# Tuning an antibody Fv against an Imm45 family immunity protein

The surface this antibody covers, on an Imm45 family immunity protein from Bacteroidaceae, is a patchwork of strands, loops and a short stretch of helix. It offers exposed tyrosines, an aliphatic patch beside a glutamate, and several accessible backbone groups. All the complexes here are predicted structures, and every effect on binding is a computed judgment of their interfaces, not a measurement.

Target sequence: MAKNQKHRIRLLDYKGETIHRGVIIQYEDVYTKTLWHLLVCEPENKIETLGCLLINISGYYAGCVEYVLPEESCSLECKYGIRTNWLISNWDKLMFNPQYKCPIQSVWLIDNGIGL

Starting Fv: VH: DVQLQESGPSLVKPSQTLSLTCSVTGDSVDFHRWSWIRKFPGNRLEYMGYVLAGVYTRYNPSLKSRISITRDTSKNQYYLDLNSVTTEDTATYYCANGGFVYWGQGTLVTVSA VL: DIVLTQSPATLSVTPGNSVSLSCRASQSIGLHLHWYQQKSHESPRLLIKAASVRESGIPSRFSGSGSGTDFTLSINSVETEDFGMYFCQQFIPHPLTFGGGTKLEIK

Computed backbone of the complex, before any changes:
């Protein structure tokens, strides 16, 4: 895949207050070297106390819900997004799973066309 | 630091439901996957399944519909219910975090008439 | 299900000698293999993650290697606290599965 990497930005360099649904969170797992792609999905409508879902879109577990974010992660601007400062502050806790881990400095956001 | 501890009965009669509690400190049961594993006599380990956010579960197909893993946010606990047990369900039961770094001490459950 | 076959089932060793424990997967799992130690009356202890990465606090005499289907745990200069059971575990296809274990015992 010679797909252009210019359409991604490091999480720590992103200046928006909200990471919107449709954005892909990309990171390479430091242990297995697997490149993960987690799609930010809007919260489950029937579970009002939860935030956005992160759904795997690559590899063996593509299509699986990997993370369900807590309500405090919800953007103050838009109920269908993740508050950027929350994600940065909680990345290590979110990724507290030694099977799949990435330093926050190596986390990227990929615009999936939602912000056009 | 994360700590997990199993609790529940050590003896269960056949056809009853085995119910265990895992108490978690140092992390939230609403966040990440929380797993149950069991060790049979003879040192065979079996992954039983996990719960994520109390809603998303994934169970070992070998347990069919007998297994349920749930959680209680206010107590920061998650639970194993295994229905219709037989003597073949006698094992040491462990709770563990999704990365298997933190394990409970294990609890032996004997299924016997 | 992925079957993990560990060999030998029992390995007798004099302290100070080095050993290698084998784990073979029934199909490729890439690097998605953990090694655990379990001593009597204790819970499993994660030693090596993702085939070759030592968990924090694990002595450097433990090392892991391999990928795909063939994996090895090596213990250089076995110490008396190393005796016990060793399990491999794959963590990619569901259901997650464990090997049958290798018992490391004093010769």
């Amino acid at each position: 895949m010679a797909k252009n990497q210019k359409h991604r930005i490091r999480l720590l360099d992103y200046k928006g207050e909200t990471i919107h649904r449709g954005v892909i969170i990309q990171y390479e797992d430091v242990y297995t070297k697997t490149l993960w792609h987690l799609l930010v999905c809007e919260p489950e409508n029937k579970i009002e106390t939860l935030g956005c879902l992160l759904i795997n879109i690559s590899g063996y577990y593509a299509g699986c819900v990997e993370y369900v974010l807590p309500e405090e992660s919800c953007s103050l601007e838009c109920k269908y997004g993740i508050r950027t400062n929350w994600l940065i502050s909680n990345w290590d806790k979110l990724m507290f799973n030694p099977q799949y881990k990435c330093p926050i400095q190596s986390v990227w956001l990929i615009d999936n066309g939602i912000g056009l | 630091d994360v700590q997990l501890q199993e609790s529940g009965p050590s003896l269960v009669k056949p056809s009853q439901t085995l119910s265990l509690t895992c108490s978690v400190t140092g992390d939230s049961v609403d966040f990440h996957r929380w797993s149950w594993i069991r060790k049979f006599p003879g040192n065979r380990l079996e992954y039983m399944g996990y719960v994520l956010a109390g809603v998303y579960t994934r169970y070992n197909p070998s347990l069919k519909s007998r297994i349920s893993i749930t959680r209680d946010t206010s107590k920061n606990q998650y639970y194993l219910d295994l229905n219709s047990v037989t003597t073949e369900d006698t094992a040491t039961y462990y709770c563990a975090n999704g990365g298997f770094v933190y394990w409970g001490q294990g609890t032996l459950v004997t299924v016997s008439a | 299900d992925i079957v993990l076959t560990q060999s030998p089932a029992t390995l007798s060793v004099t302290p100070g000698n080095s050993v290698s424990l084998s784990c073979r997967a029934s199909q490729s799992i890439g690097l998605h293999l953990h090694w655990y130690q379990q001593k009597s009356h204790e819970s499993p202890r994660l030693l090596i993650k993702a085939a070759s990465v030592r968990e924090s606090g694990i002595p450097s005499r433990f090392s892991g290697s391999g990928s795909g289907t063939d994996f090895t745990l090596s213990i250089n200069s076995v110490e008396t606290e190393d005796f016990g059971m060793y399990f491999c575990q794959q963590f990619i296809p569901h259901p997650l599965t464990f090997g049958g274990g290798t018992k490391l015992e004093i010769k």

The prefixes H: and L: mark the antibody's heavy and light chains, and residues without a prefix belong to the target. Numbering is sequential along each chain. Each step is made on the baseline, the best design so far, and compared with it.

## Step 1

We begin with asparagine in place of H:Asp27, serine in place of H:Gly99 and phenylalanine in place of L:Leu31. The CDR-H1 aspartate only grazes Lys93 and Phe96, the CDR-H3 glycine hydrogen-bonds to Asn97 through its backbone, and the CDR-L1 leucine rests against Thr32.

The combination is predicted to be strongly deleterious and is dropped. The complex cannot be modelled reliably, so there are no new contacts to read. Added bulk at H:99 or L:31 could be responsible, but that is conjecture.

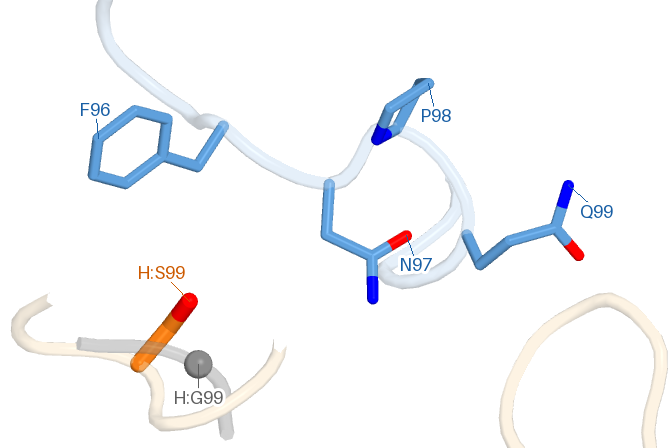
Serine in place of H:Gly99 near Asn97, Pro98 and Gln99, with the old residue gray, the new one orange and the target blue. Each close-up shows one of several predicted models, with close polar atoms joined by dashes; some don't hold up in repeat predictions, and the text doesn't count them.

## Step 2

Next come glutamine in place of H:Phe31, alanine in place of H:Val101 and isoleucine in place of L:Pro93. The phenylalanine lies against Pro70, Trp86, Lys93 and Leu94, the valine against Pro98, and the CDR-L3 proline against Tyr60.

This set is computed to be favorable and becomes the baseline. Glutamine only brushes Val68 and Pro70, while alanine and isoleucine keep their predecessors' partners. L:His34 gains a hydrogen bond to Gln99, and L:Lys49 trades one with Tyr31 for one with the Pro98 backbone. A slight reseating may compensate for the lost aromatic packing, though no single mutation can be credited.

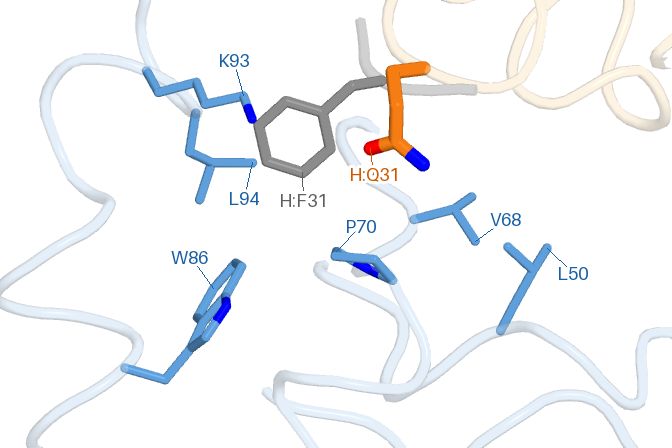
Glutamine in place of H:Phe31, with Val68, Pro70, Trp86, Lys93 and Leu94.

## Step 3

The only mutation is lysine in place of H:Arg33 in CDR-H1. Arginine lies along Glu66, forms a salt bridge with it, and hydrogen-bonds to the backbone of Val65 and Glu66.

Lysine is predicted to be beneficial and is carried forward. It keeps the salt bridge but gives up the backbone bonds, so the contacts alone do not explain the gain. Perhaps its smaller head group supplies the positive charge with an easier fit.

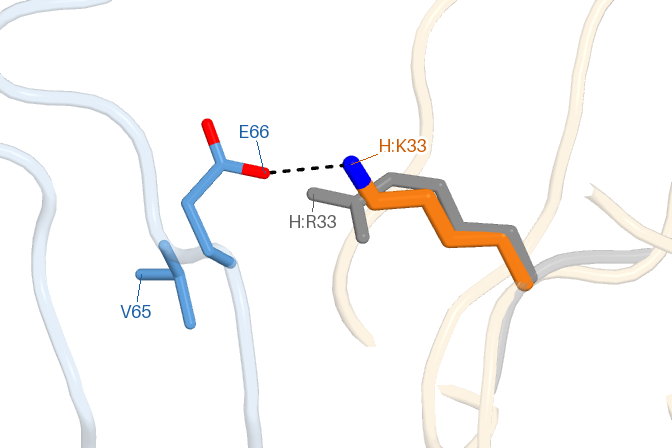
Lysine in place of H:Arg33, beside Val65 and Glu66.

## Step 4

Here we have glutamate in place of H:Asp27, which has no consistent partner on the target in this baseline.

The mutation is predicted to be neutral, and aspartate stays. Glutamate just reaches Lys93, probably too marginally for the opposite charges to matter.

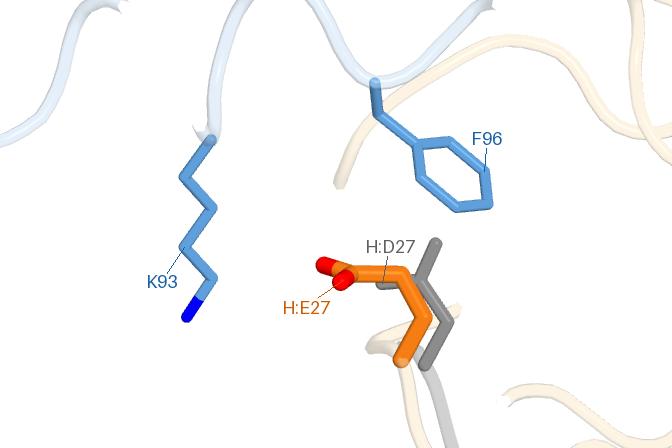
Glutamate in place of H:Asp27, near Lys93 and Phe96.

## Step 5

CDR-L3 receives valine in place of L:Phe91 and threonine in place of L:Ile93. The phenylalanine nestles against Thr32, Gln99 and Tyr100, and the isoleucine against Tyr60.

The pair is computed to be strongly unfavorable and is discarded. Threonine still meets Tyr60, but valine only skims Tyr61 and Tyr100. Losing a ring that spans separate target segments is the likelier cause, although the added polarity at L:93 may contribute.

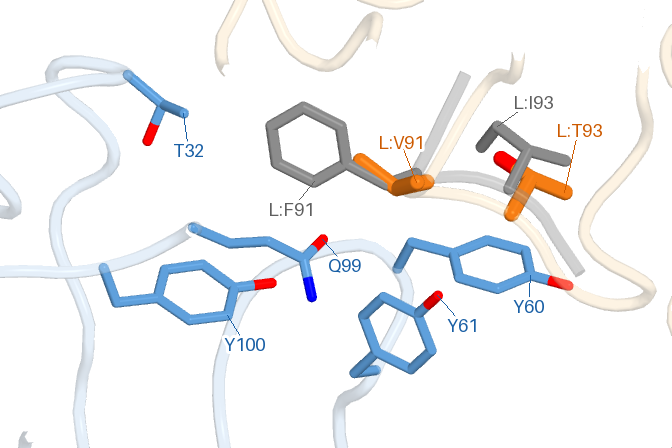
Valine in place of L:Phe91 and threonine in place of L:Ile93, with Thr32, Tyr60, Tyr61, Gln99 and Tyr100.

## Step 6

This step puts phenylalanine in place of H:Gly98 and leucine in place of L:Ile92. The CDR-H3 glycine lightly touches Asn97 and Gln99, and the isoleucine's backbone hydrogen-bonds to Tyr61.

Together they are predicted to be beneficial, and both join the baseline. Leucine keeps the backbone bond and phenylalanine merely grazes Asn97, so no new contact accounts for the result. One possibility is that the two CDR3 loops are better held in their binding shapes.

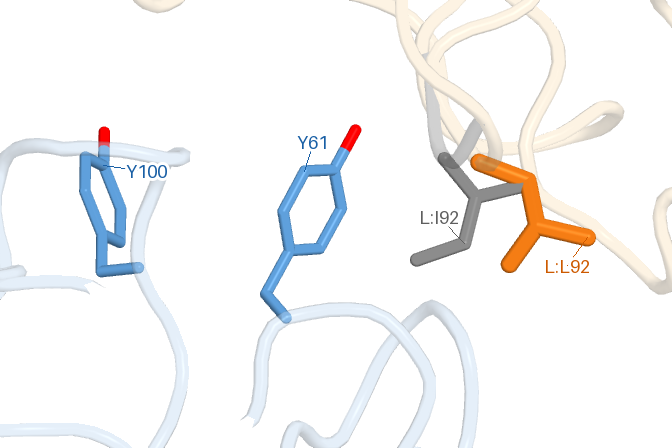
Leucine in place of L:Ile92, near Tyr61 and Tyr100.

## Step 7

Glutamate in place of H:Asp27 is tried on the updated baseline, where the aspartate still lacks a steady contact.

Again the prediction is neutral, and the baseline stands. Glutamate brushes Lys93, H:Val2 gains contact with Phe96, and H:His32 loses its bond to the Lys93 backbone. These shifts may simply cancel.

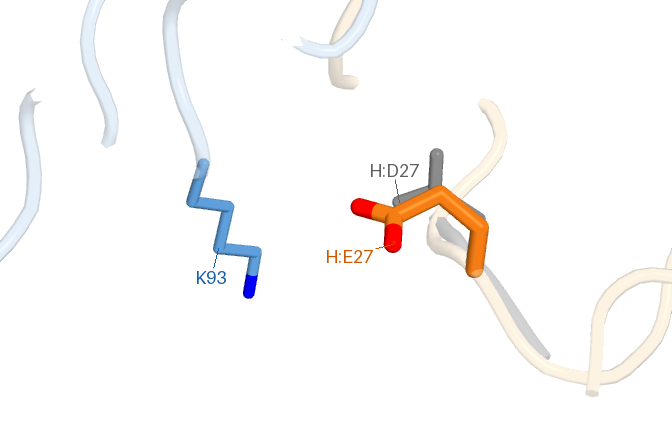
Glutamate in place of H:Asp27, alongside Lys93.

## Step 8

Three starting residues return: phenylalanine in place of H:Gln31, glycine in place of H:Phe98 and proline in place of L:Ile93. In the baseline, glutamine sits against Pro70, phenylalanine skims Asn97 and isoleucine leans on Tyr60.

The reversion is computed to be unfavorable and is not kept. The ring at H:31 adds Leu94 to Pro70, glycine stays near Asn97 and Gln99, and proline still meets Tyr60. However, L:His94 exchanges its backbone bond to Tyr61 for simple packing, which may be part of the cost.

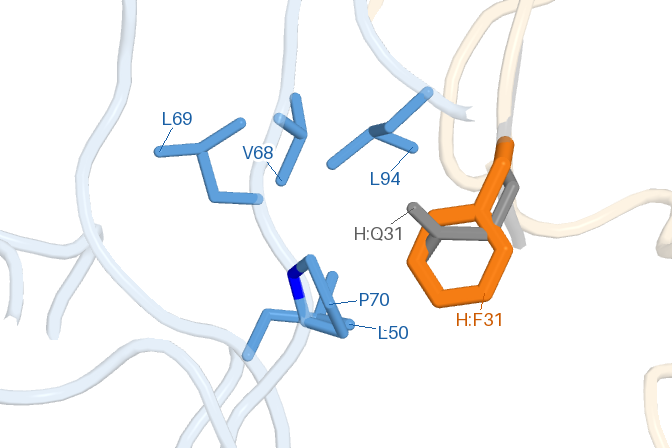
Phenylalanine in place of H:Gln31, with Val68, Pro70 and Leu94.

## Step 9

Now we take histidine in place of H:Arg58 and alanine in place of L:Ile93. The CDR-H2 arginine makes glancing contact with Tyr61 and Cys64, while the isoleucine lies against Tyr60.

These mutations are predicted to be deleterious, leaving the baseline unchanged. Histidine has no consistent partner, and alanine still touches Tyr60. Both shorter side chains plausibly cover this tyrosine loop less well, despite new packing from L:His94.

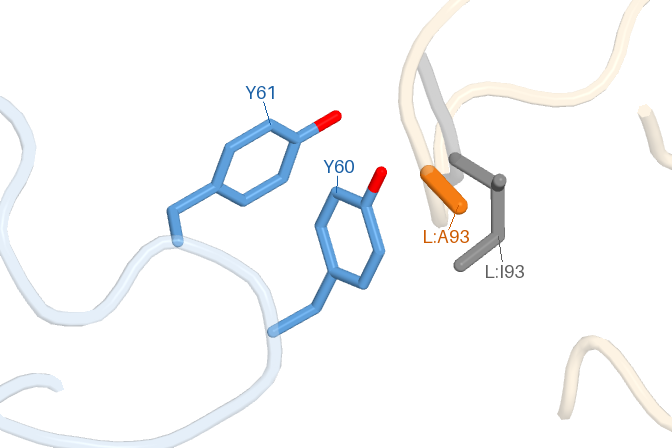
Alanine in place of L:Ile93, beside Tyr60 and Tyr61.

## Step 10

Tryptophan in place of H:Gln31 comes with glycine in place of H:Phe98 and proline in place of L:Ile93. The outgoing residues touch Pro70, Asn97 (faintly) and Tyr60, respectively.

The computed effect is unfavorable, so none is retained. Tryptophan spreads across Pro70, Trp86, Lys93 and Leu94, glycine grazes Asn97, and proline slips off Tyr60 to brush Tyr61. Whatever the indole offers, it apparently cannot offset the accompanying CDR3 mutations.

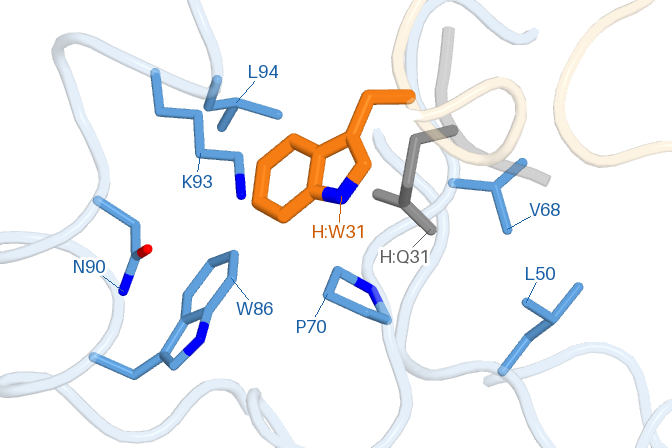
Tryptophan in place of H:Gln31, with Pro70, Trp86, Lys93 and Leu94.

## Step 11

The mutations are phenylalanine in place of H:His32, arginine in place of L:Lys49 and isoleucine in place of L:Leu96. Histidine hydrogen-bonds to the Lys93 backbone, the framework lysine lies along Tyr31, and leucine just reaches Tyr61.

The set is predicted to be neutral and is not adopted. Phenylalanine rests against Lys93 and Leu94, arginine keeps Tyr31, and isoleucine has no steady contact. H:Phe98 also gains packing with Gln99, and H:Gly99 a backbone bond with Asn97. These gains may roughly balance the lost histidine bond.

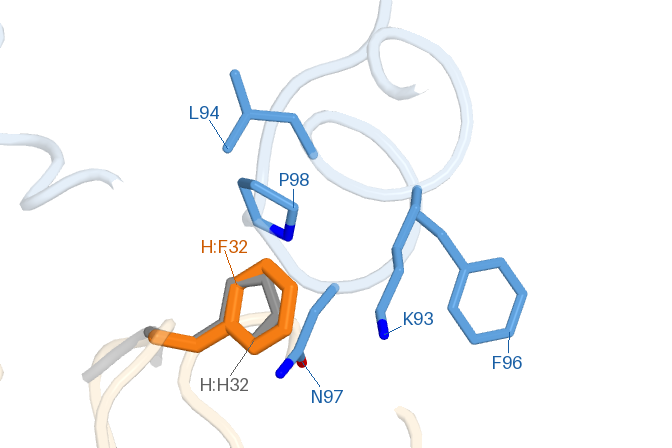
Phenylalanine in place of H:His32, near Lys93, Leu94 and Phe96.

## Step 12

The heavy chain takes tyrosine in place of H:Gln31, arginine in place of H:Lys33 and glycine in place of H:Phe98. Glutamine contacts Pro70, lysine lies against Glu66 in a salt bridge, and phenylalanine skims Asn97.

This trio is computed to be strongly unfavorable and is set aside. Tyrosine reaches Pro70 and Lys93, arginine regains its backbone bonds to Val65 and Glu66, and glycine grazes Asn97 and Gln99. The richer contacts do not explain the loss, but step 3 suggests that arginine bears some of the blame.

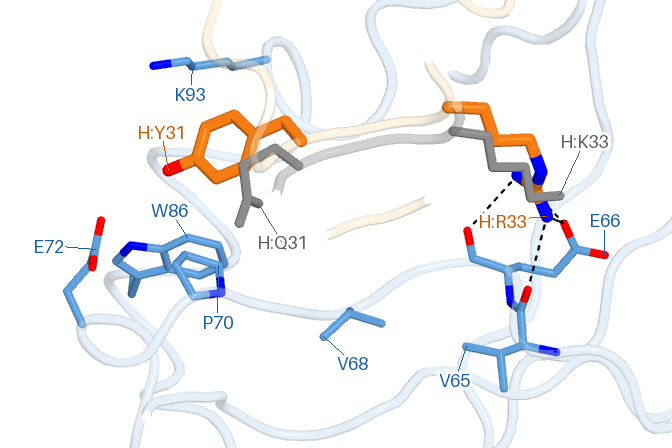
Arginine in place of H:Lys33 and tyrosine in place of H:Gln31, with Val65, Glu66, Pro70 and Lys93.

## Step 13

Glycine in place of H:Phe98 is paired with alanine in place of L:Ile93, at the positions facing Asn97 and Tyr60.

The pair is predicted to be deleterious, and the baseline holds. Glycine brushes Gln99 and alanine keeps Tyr60. L:Lys49 bonds to the Pro98 backbone, but L:His94 loses its backbone bond to Tyr61. With H:Gln31 intact here, the result suggests that at least one of the two larger CDR3 side chains matters.

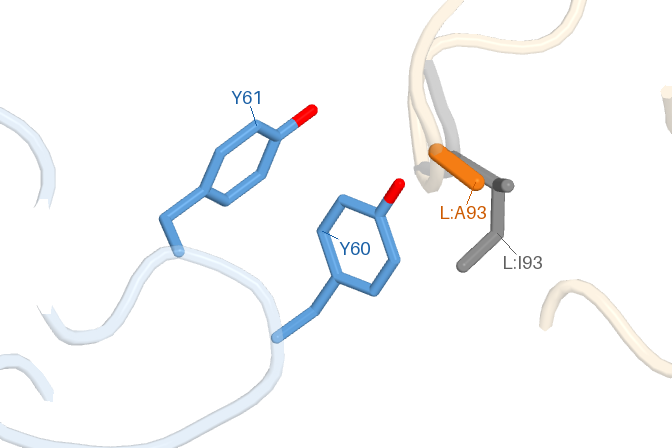
Alanine in place of L:Ile93, with Tyr60 and Tyr61.

## Step 14

Histidine in place of H:Arg58 now accompanies aspartate in place of H:Gly99. Arginine lightly touches Tyr61 and Cys64, and in this baseline the glycine's backbone hydrogen-bonds to Gln99.

The outcome is computed to be unfavorable, and neither is kept. Histidine again finds no partner. Aspartate bonds to Asn97 and presses against Asn97 and Pro98, but the Gln99 bond disappears, as does that between H:His32 and Lys93. A side chain here may disturb the close approach that glycine allows.

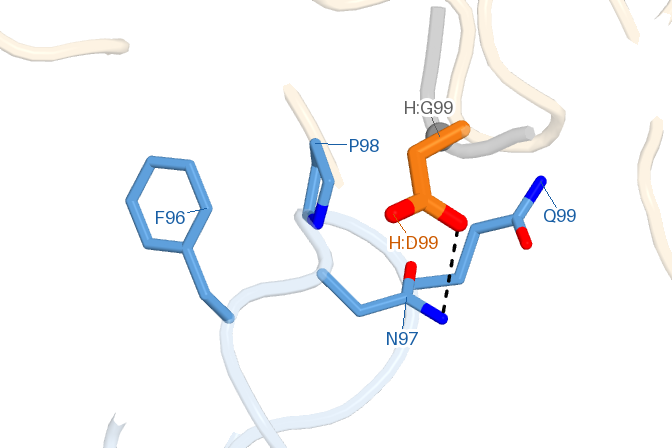
Aspartate in place of H:Gly99, beside Asn97, Pro98 and Gln99.

## Step 15

Here the mutations are isoleucine in place of H:Tyr56 and serine in place of H:Gly99. The CDR-H2 tyrosine covers Leu53, Val65 and Val68, while the glycine makes its backbone bond to Gln99.

A strongly deleterious effect is predicted, and both are rejected. Isoleucine retains only Val65, and serine lies against Asn97 and Pro98 without the bond. H:Val55 also loses Ile47, and H:Gln31 loses Pro70. Uncovering the aliphatic patch is a likely cause, but serine also featured in step 1 and may share responsibility.

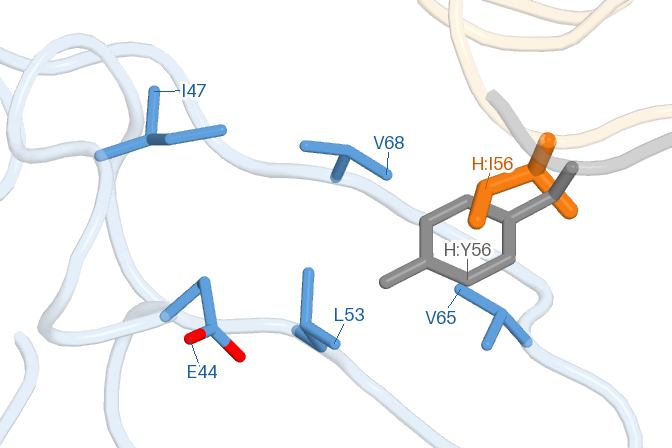
Isoleucine in place of H:Tyr56, with Ile47, Leu53, Val65 and Val68.

## Step 16

This design combines tryptophan in place of H:Gln31, histidine in place of H:Arg58 and glycine in place of H:Phe98. Glutamine rests against Pro70, arginine grazes Tyr61 and Cys64, and phenylalanine grazes Asn97.

It is computed to be unfavorable and goes no further. Tryptophan contacts Pro70, Trp86 and Lys93, histidine has no steady partner, and glycine skims Asn97 and Gln99. L:His94 loses its backbone bond to Tyr61 as L:Phe91 gains one. Since L:Ile93 is intact, the cost lies among the heavy-chain mutations, with glycine a recurring suspect.

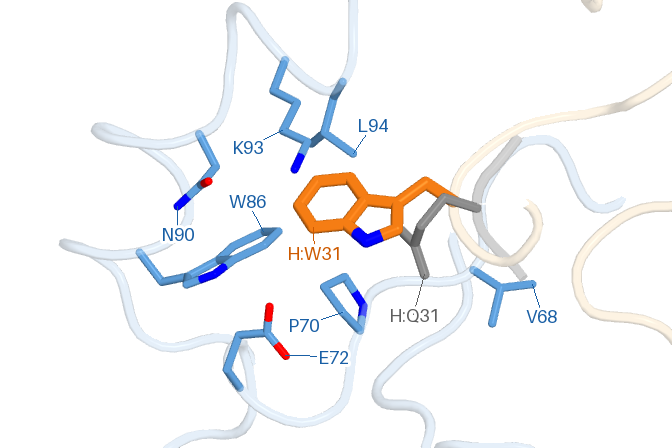
Tryptophan in place of H:Gln31, near Pro70, Trp86 and Lys93.

## Step 17

In CDR-L3 we have valine in place of L:Leu92 and asparagine in place of L:Leu96. The first leucine hydrogen-bonds to Tyr61 through its backbone, and the second only brushes that residue.

The pair is predicted to be deleterious, so both leucines stay. Valine loses the bond and only skims Tyr60 and Tyr61, while asparagine remains marginal. Branching alone cannot explain the lost bond, because isoleucine at L:92 makes it. The shorter side chain or the polar asparagine may shift the loop.

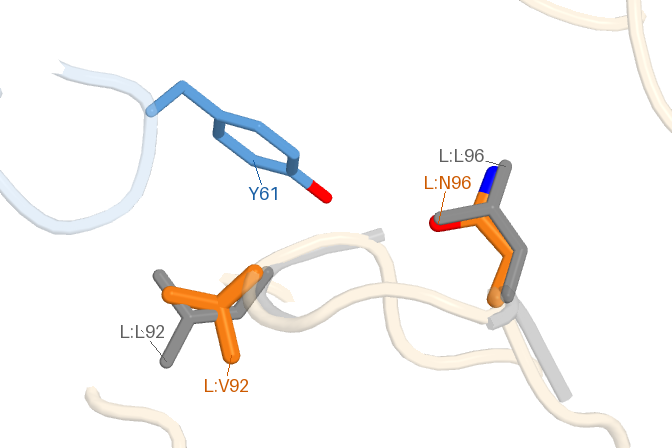
Valine in place of L:Leu92 and asparagine in place of L:Leu96, beside Tyr61.

## Step 18

This step brings isoleucine in place of H:Leu52, tyrosine in place of H:Phe100 and glutamate in place of L:Leu92. The CDR-H2 leucine sits against Val65 and Val68, the phenylalanine grazes Gln99, and the light-chain leucine supplies its backbone bond to Tyr61.

The combination is computed to be unfavorable and is dropped. Isoleucine keeps both valines and adds Glu66, tyrosine has no steady contact, and glutamate only brushes Tyr60 and Tyr61. The Tyr61 bond goes, along with the CDR-H1 contacts to Pro70 and Lys93, suggesting a poorer seating in both chains.

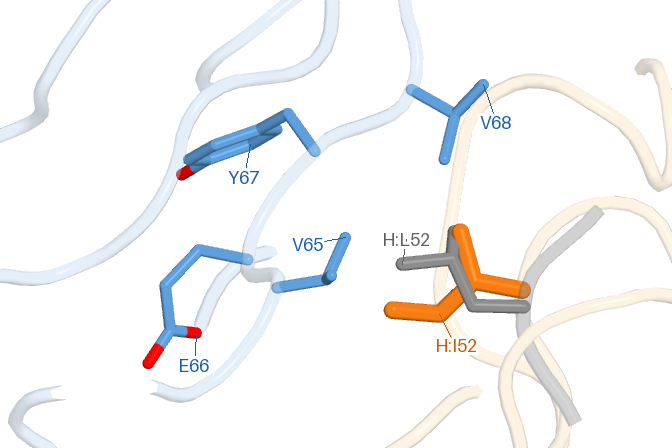
Isoleucine in place of H:Leu52, with Val65, Glu66, Tyr67 and Val68.

## The best design and what the target wants

The best design is the baseline reached in step 6, which carries H:Gln31, H:Lys33, H:Phe98, H:Ala101, L:Leu92 and L:Ile93. It is computed to be much more favorable than the start, and its interface is modelled with confidence.

Final Fv: VH: DVQLQESGPSLVKPSQTLSLTCSVTGDSVDQHKWSWIRKFPGNRLEYMGYVLAGVYTRYNPSLKSRISITRDTSKNQYYLDLNSVTTEDTATYYCANFGFAYWGQGTLVTVSA VL: DIVLTQSPATLSVTPGNSVSLSCRASQSIGLHLHWYQQKSHESPRLLIKAASVRESGIPSRFSGSGSGTDFTLSINSVETEDFGMYFCQQFLIHPLTFGGGTKLEIK

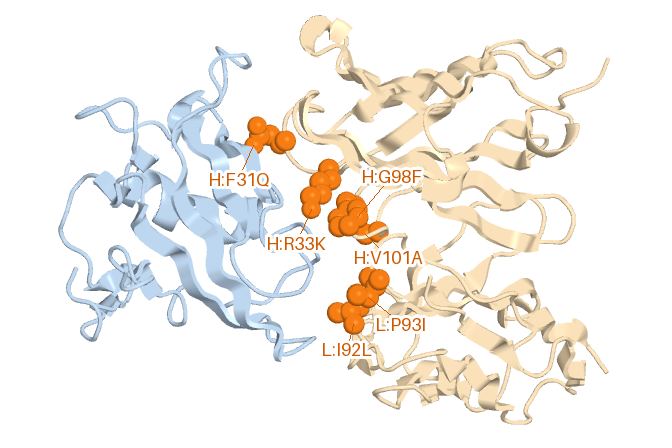
The final complex, with the target pale blue, the binder pale orange and the side chains that differ from the start as orange spheres.

On the heavy chain, the predictions favor a positive charge facing Glu66, specifically lysine over arginine at H:33, the only gain traced to a single mutation. They favor hydrophobic cover for Ile47, Leu53, Val65 and Val68, provided by H:Leu52, H:Ala53, H:Val55 and the broad ring of H:Tyr56. Along the Phe96 to Gln99 loop, the favored arrangement has H:Tyr102 against Phe96, phenylalanine at H:98 and glycine at H:99, whose backbone bonds to the target. Glutamine suffices at H:31. Aromatics there reach further without rescuing any design, though each is tested alongside the loss of H:Phe98.

On the light chain, the favored design surrounds Tyr31 with L:Lys49, L:Ala50 and L:Val53, and Thr32 with L:Leu31, L:His32 and the ring of L:Phe91. For Tyr60 and Tyr61, the predictions favor sizeable aliphatic residues at L:92 and L:93, with backbone hydrogen bonds from L:92 and L:94.

The predictions argue against shrinking H:Tyr56, L:Phe91 or L:Ile93, adding a side chain at H:99, returning H:98 to glycine, histidine at H:58, and valine or glutamate at L:92. These warnings rest on combined mutations, so each is provisional. Lengthening the acid at H:27 brings no predicted benefit.